Interviewer: The target is a bacterial ABM domain-containing protein, with this sequence: MPQATSLFTDIEAKVVGTSAVVVYSPSGKNRTRYPEGVVQIYASEDEARAHADPDKHMHAALASGPSRSSEGFKLFYLVRWLD

The starting minibinder is: SLVVNLLGLTLVVPKEIRKADPPSNYTMTVRKDDKTYEVDFVVLRRDGKKWLIVWAEDENGNNDGVYEREINDDD

Co-folded model of the target and the binder:
Amino acid sequence: MPQATSLFTDIEAKVVGTSAVVVYSPSGKNRTRYPEGVVQIYASEDEARAHADPDKHMHAALASGPSRSSEGFKLFYLVRWLD
Amino acid sequence: SLVVNLLGLTLVVPKEIRKADPPSNYTMTVRKDDKTYEVDFVVLRRDGKKWLIVWAEDENGNNDGVYEREINDDD
């Protein structure tokens, strides 16, 4: 998947649903919104959990979104932690 | 020094995060004009390169901003 910023993802991502992800969150689970640059999407919860590494602050979660950043065309995910 | 402008804030990127071995982060709280912002500075390895991601939200989550760029270790 291309890693470039895209406005079209926000429009399509308004469809109801969640994605299994790994989020880099070294401050723990203190936020619910995370920029797409720290979020990696996987095909299933099992794959996300397999790629998690709590010792490196990589945590499995369910992500909703993405949503558009107010400062530009960067995207954010709303995250619910699995661990 | 590396400076980031975000949500009307002028932020000097801490040397600690700029020189850190990815993945690393630095979090700070900034006050401006009676508003409080939570700011994260994150460095990650992405496509073999060191990337800086800076994002901020006010305390209510009503304003958000993201800045990203490739960086290196030199001073």

Designer: All structures and binding effects here are computed predictions, not experimental measurements.

Interviewer: The first design has L7A in a binder loop, R46G in strand 4 and W55L in strand 5. What do the old residues touch?

Designer: Nothing I can name, since the starting binder has no reliable placement on the target. The design comes out behind in the prediction and is also unplaced, so contacts offer no explanation.

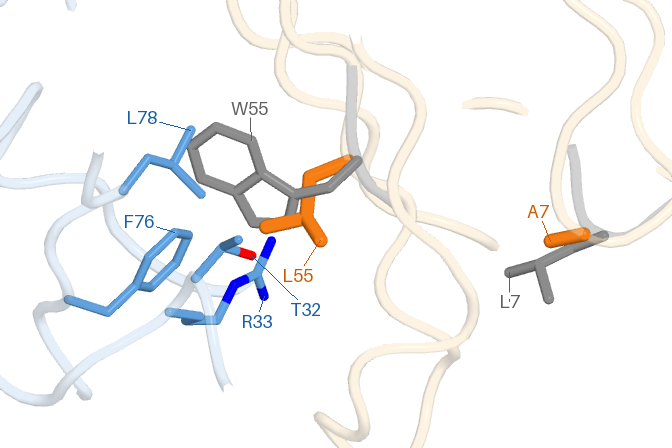
W55L and L7A with target T32, R33, F76 and L78; in close-ups, old side chains are gray, new ones orange and target residues blue. The close-ups each come from a single predicted structure, whose polar contacts are dashed; the text goes by what most predictions agree on, which may be fewer bonds.

Interviewer: What about L6S in strand 1, E38M and R46A in strand 4, and G61F in a loop?

Designer: None of those positions has a known partner. Computed binding goes down, and the binder's position remains uncertain. The starting sequence stays the incumbent, our best so far.

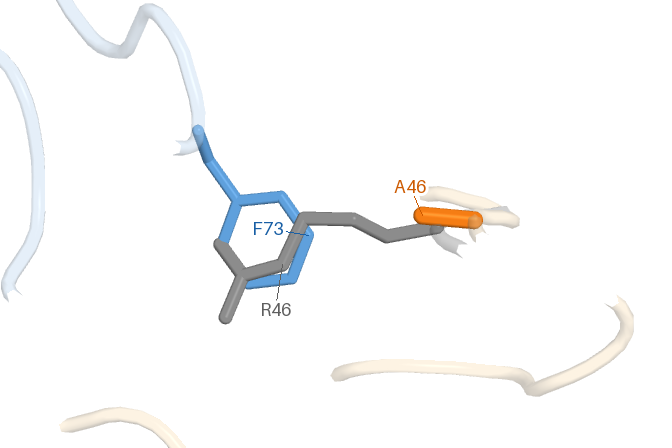
R46A with target F73.

Interviewer: And E57Q, in strand 5?

Designer: It swaps an acid with no established contacts for a neutral amide. The prediction is essentially level, with still no dependable pose, so the mutation is not kept.

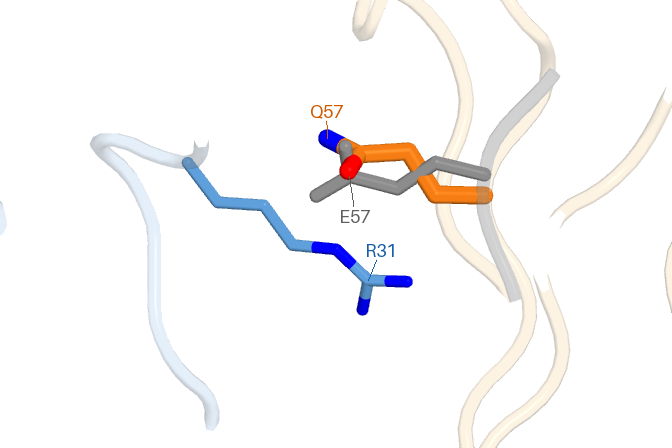
E57Q with target R31.

Interviewer: L44F puts an aromatic ring on strand 4, where the leucine has no assigned partner. How does it do?

Designer: It is predicted to weaken binding. Neither version docks convincingly, so I cannot say why.

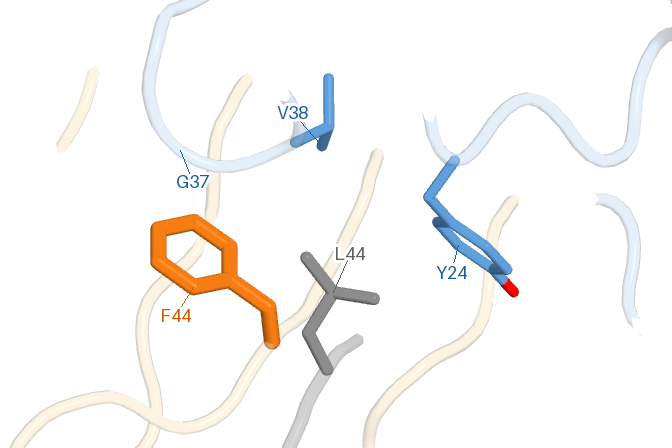
L44F with target Y24, G37 and V38.

Interviewer: Next come P23K in a loop, and G65S and E68P in strand 6, again without known contacts.

Designer: That design is inferior by the score and finds no settled position. Proline lacks the backbone NH used in strand pairing, so E68P might disturb the sheet, but it is not tested alone.

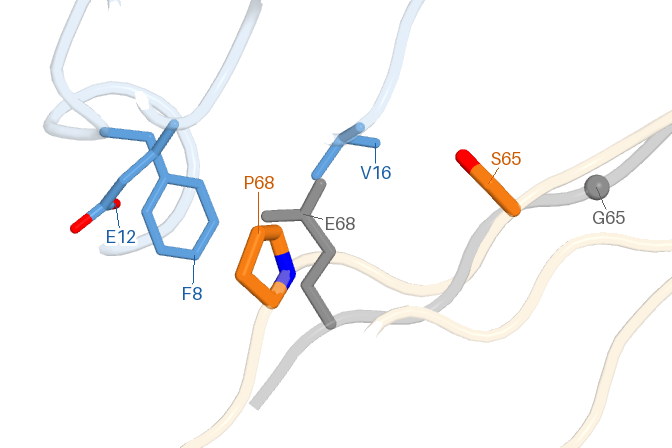
E68P and G65S with target F8, E12 and V16.

Interviewer: What does I53T do, in strand 5?

Designer: The isoleucine has no defined contacts. With threonine, computed binding goes up, and this becomes the incumbent. The binder now docks credibly, with its T53 against target P35 and V38. Threonine keeps the branched shape of isoleucine but is smaller and more polar, which may suit a close approach to that target loop.

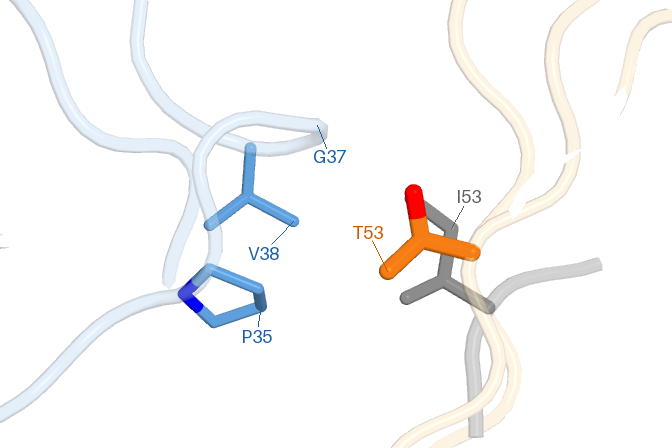
I53T with target P35, G37 and V38.

Interviewer: Then W55H, on the same strand. What is the tryptophan doing?

Designer: It rests against target R31, Y34, P35 and V38. The histidine design comes out far behind in the prediction, with no reliable pose. In this sequence, the smaller ring probably cannot replace that broad contact.

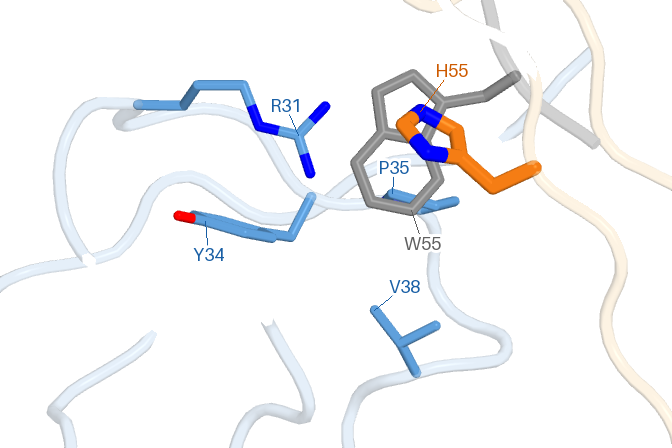
W55H with target R31, Y34, P35 and V38.

Interviewer: Suppose W55H is combined with N25G in strand 3 and R46K in strand 4.

Designer: In the incumbent, binder N25 leans on target P26, while binder R46 hydrogen bonds to the backbone of target G37 and V39. W55 sits as before. The combination is predicted to strengthen binding greatly, and all three mutations are carried forward.

Interviewer: What changes at the interface?

Designer: Binder G25 makes a backbone hydrogen bond to target Y24. Binder K46 bonds to the backbone of target E36 and V39 and lies against G37. Binder H55 hydrogen bonds to target R31, including through the backbone, and touches P35. Elsewhere, binder T27 meets target P26 and S27, and binder D40 meets P26, while binder L7 leaves target E71 and binder D64 leaves target F76. I infer a shifted fit in which histidine becomes acceptable. Since W55H alone loses ground, it needs one or both of its companions, but I cannot divide the credit.

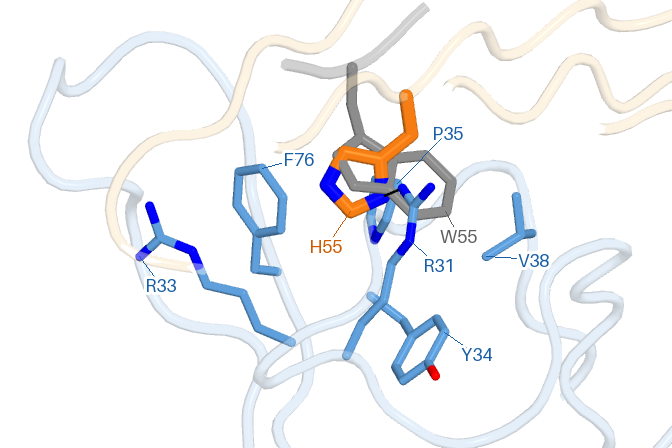
W55H with target R31, R33, Y34, P35, V38 and F76.

Interviewer: From there, what about E38K, H55S and E68M?

Designer: Binder E38 has a backbone hydrogen bond to target R31, which H55 also engages, and binder E68 bonds to the backbone of target G37. Computed binding drops sharply, and the docking becomes uncertain. Lysine may be repelled by the target's arginine, serine lacks the ring, and methionine cannot bond as the acid does. Any of these could contribute.

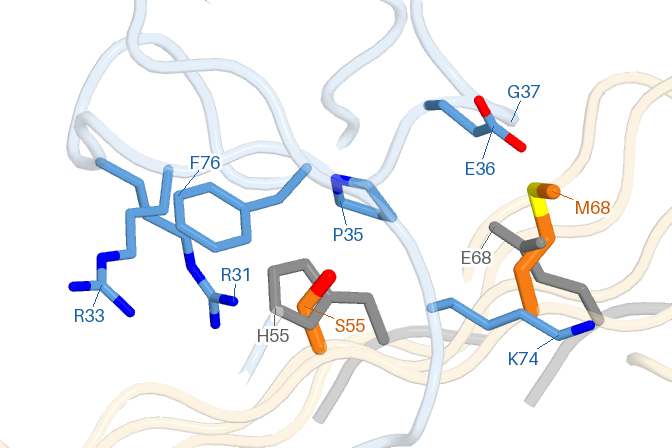
E68M and H55S with target R31, R33, P35, G37 and F76.

Interviewer: Now L44N. Does that leucine have partners in this incumbent?

Designer: Yes, it nestles against target Y24, V38 and Q40. Asparagine is far inferior by the score and leaves the binder without a clear position. A polar amide is probably a poor substitute for leucine against aromatic and aliphatic surfaces.

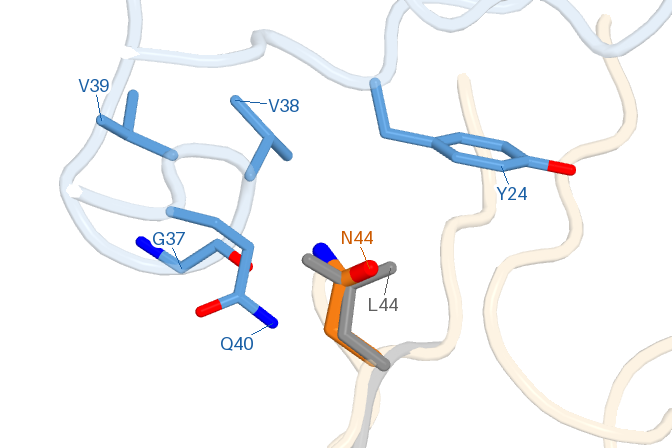
L44N with target Y24, V38 and Q40.

Interviewer: How about N5R, Y26Q, T53I and D64E?

Designer: Binder N5, in strand 1, has no lasting contact, and Y26, in strand 3, only grazes target P26. Binder T53 lies on target P35, G37 and V38, and D64, in strand 6, forms a salt bridge with target R33. The design falls far behind in the prediction, though it still docks.

Binder R5 and Q26 contribute as little contact as before. E64 keeps the salt bridge and adds packing on target R33 and F76. I53 loses target P35, while binder D40 loses its hold on target S27 and binder V42 loses target V38. The bulkier isoleucine may be displacing the sheet, which would fit the earlier gain from threonine, but it is not isolated here.

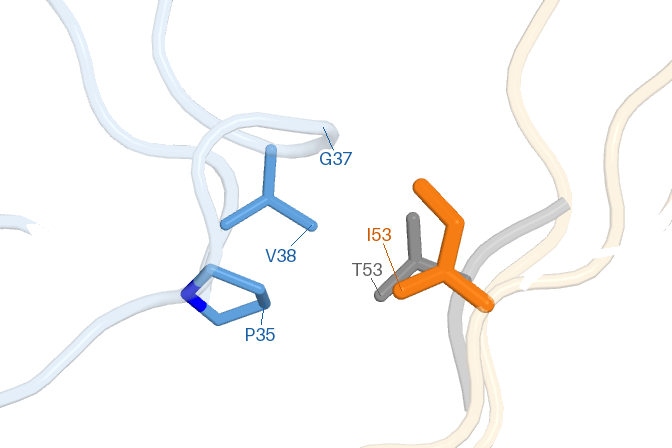
T53I with target P35, G37 and V38.

Interviewer: D40E adds a methylene to an acid on strand 4. What surrounds it?

Designer: Binder D40 fits against target P26, S27 and R31. It hydrogen bonds to both the backbone and side chain of S27 and forms a salt bridge with R31. Glutamate is predicted to weaken binding severely, and no trustworthy pose remains. The charge is unchanged, so reach is the likely issue: a longer arm may overshoot the spot where those partners meet.

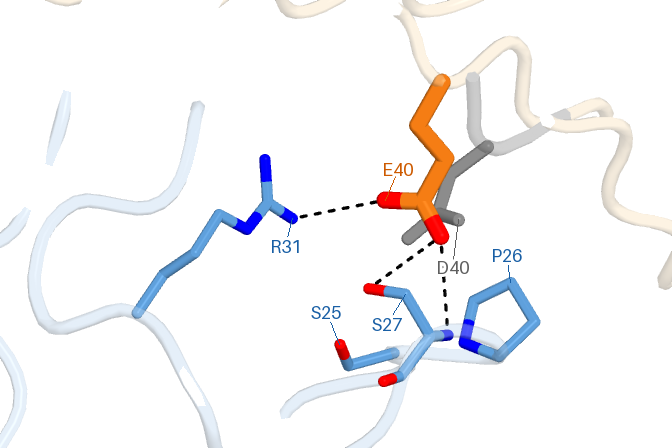
D40E with target S25, P26, S27 and R31.

Interviewer: And F41V, K46H and E68W?

Designer: Binder F41, on strand 4, just brushes target P26. K46 bonds to the backbone of target E36 and V39, and E68 to that of G37. Computed binding goes far down, with no firm placement. Histidine lacks lysine's reach and reliable charge, and tryptophan is much bulkier than glutamate, so both might disrupt the hold on that stretch of backbone. F41V could also affect the binder's fold.

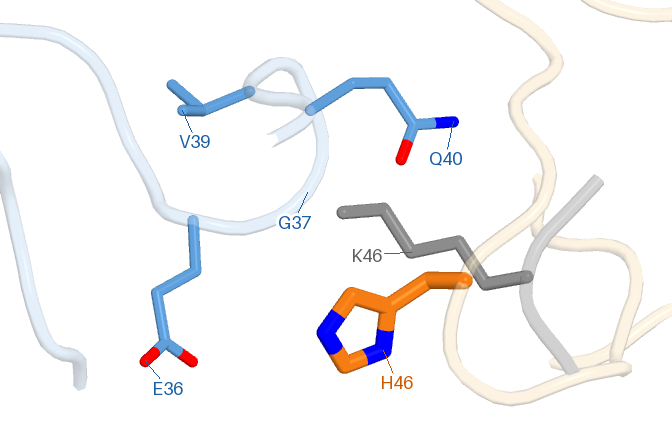
K46H with target E36, G37, V39 and Q40.

Interviewer: The next design has Y26F, T27Q, L44T and H55E.

Designer: Binder Y26 skims target P26, and T27 rests on P26 and S27. L44 covers target Y24, V38 and Q40, and H55 engages target R31 and P35. By the score, the design is much inferior, and its pose is unresolved. Threonine at 44 offers less nonpolar surface, which may echo L44N, but with several contact sites altered I cannot single it out.

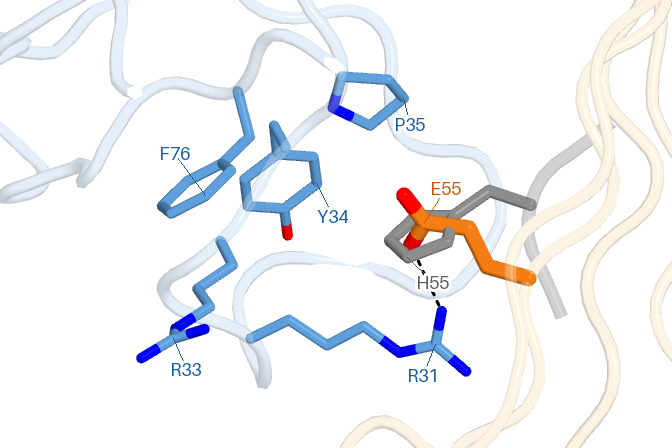
H55E with target R31, R33, Y34, P35 and F76.

Interviewer: What happens with G25F, at the binder glycine whose backbone bonds to target Y24?

Designer: It comes out well behind in the prediction, by a large margin, and does not dock reliably. That bond brings the chains close together, probably leaving too little room for a ring.

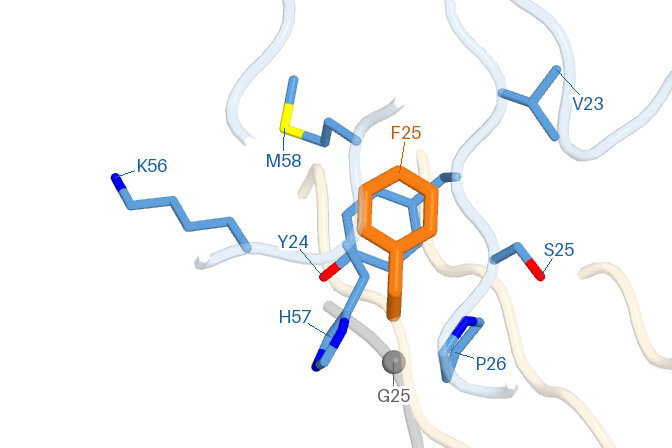
G25F with target Y24, S25, P26, K56, H57 and M58.

Interviewer: Then T27S, V39D, D40E and E68W together?

Designer: Binder T27 and D40 sit on the target's P26 and S27, with D40 also paired to R31. Binder V39, on strand 4, hardly meets target R31, and E68 bonds to target G37. Predicted binding weakens greatly, and the placement is lost. D40E does that alone, so this says little about the other mutations.

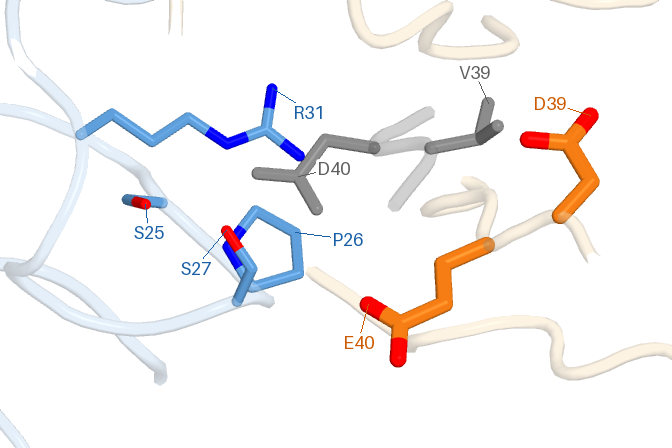
D40E and V39D with target S25, P26, S27 and R31.

Interviewer: G25S puts a small side chain at that backbone contact with target Y24. How does it fare?

Designer: Computed binding falls steeply, again without a dependable pose. Even serine may crowd the contact, or the backbone may need a shape that favors glycine. An earlier incumbent docks with asparagine here but lacks the bond to target Y24, so the restriction seems tied to the present fit.

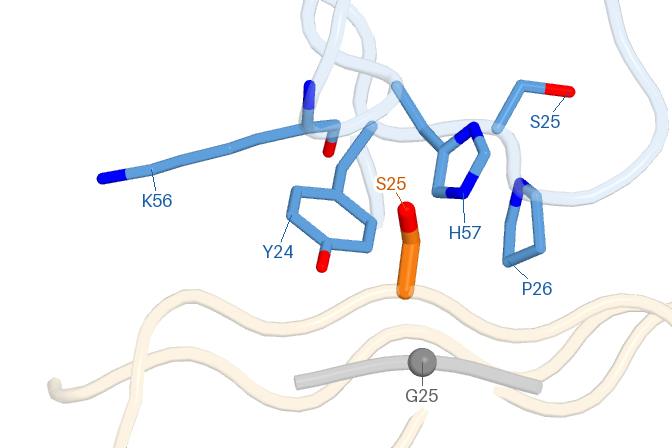
G25S with target Y24, S25, P26, K56 and H57.

Interviewer: What about G25M, L44T, T53W and E68R?

Designer: Binder G25 and L44 both meet target Y24, L44 and T53 share target V38, and T53 and E68 both reach target G37. The design lands far behind in the prediction, with no clear docking. Added bulk at 25 and 53 and less nonpolar surface at 44 are plausible causes, consistent with earlier designs, but they cannot be separated.

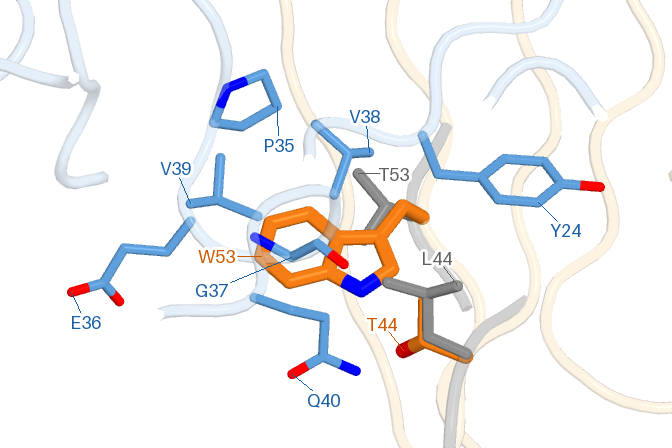
T53W and L44T with target Y24, P35, G37, V38 and Q40.

Interviewer: And N5P, T10R, D64E and G65S?

Designer: Binder N5, T10 and G65, in strands 1, 2 and 6, make no persistent target contact, and D64 has its salt bridge to target R33. This design is predicted to strengthen binding and becomes the incumbent.

Binder P5, R10 and S65 still have no steady partners. E64 retains the salt bridge and packs against target R33 and F76. Elsewhere, binder P23 gains target M58, and binder E57 gains a hydrogen bond to the backbone of target T32. Glutamate's extra length may help, but it makes the same contacts in the design containing T53I, which falls far behind. The gain belongs to the set.

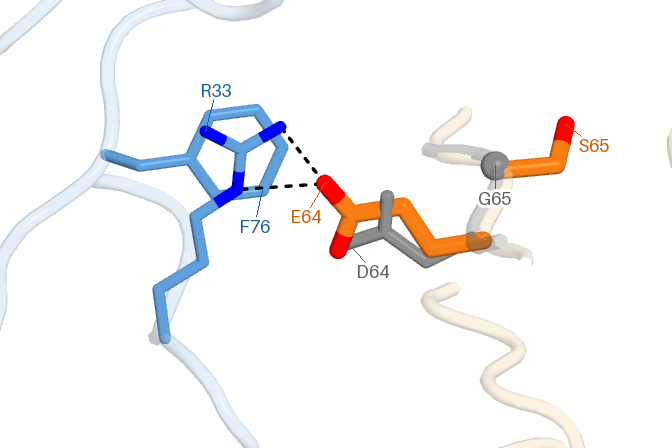
D64E and G65S with target R33 and F76.

Interviewer: Which design is best overall?

Designer: That one. It carries N5P, T10R, N25G, R46K, I53T, W55H, D64E and G65S, and comes out far ahead of the start in the prediction, with a confidently modelled interface. Its sequence is: SLVVPLLGLRLVVPKEIRKADPPSGYTMTVRKDDKTYEVDFVVLRKDGKKWLTVHAEDENGNNESVYEREINDDD

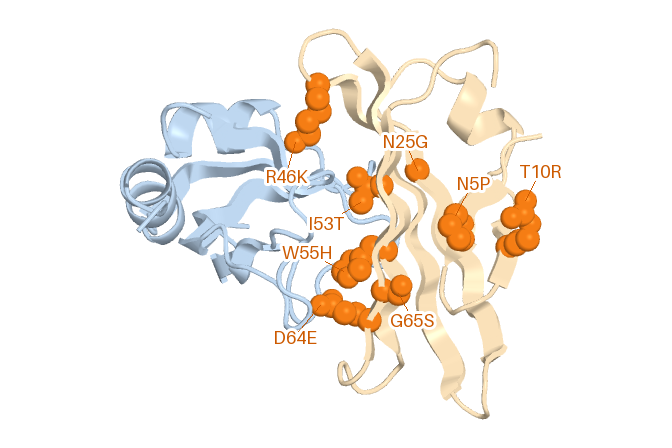
The final complex, with the target pale blue, the binder pale orange and side chains that differ from the start as orange spheres.

Interviewer: So what does this target want from a binder?

Designer: The predictions favor a sheet that fits closely against the target from Y24 to Q40, combining backbone hydrogen bonds with compact packing. The clearest preferences are glycine at binder position 25 beside target Y24, aspartate at 40 for target S27 and R31, leucine at 44 against target Y24, V38 and Q40, and a small threonine at 53 on target P35, G37 and V38.

With support only from combined mutations, they favor lysine at binder position 46 for the backbone of target E36 and V39, histidine at 55 for target R31 and P35, and glutamate at 64 for target R33 and F76. The modelled interface also uses binder P23, T27, V42 and V66 for packing, E38 and R45 for backbone bonds, and E57 for bonds to target T32.

The predictions argue against adding a side chain at binder position 25, lengthening the acid at 40, making 44 polar or enlarging 53. They also argue against swapping the tryptophan at 55 for histidine in isolation, since that mutation is favored only alongside the changes at 25 and 46.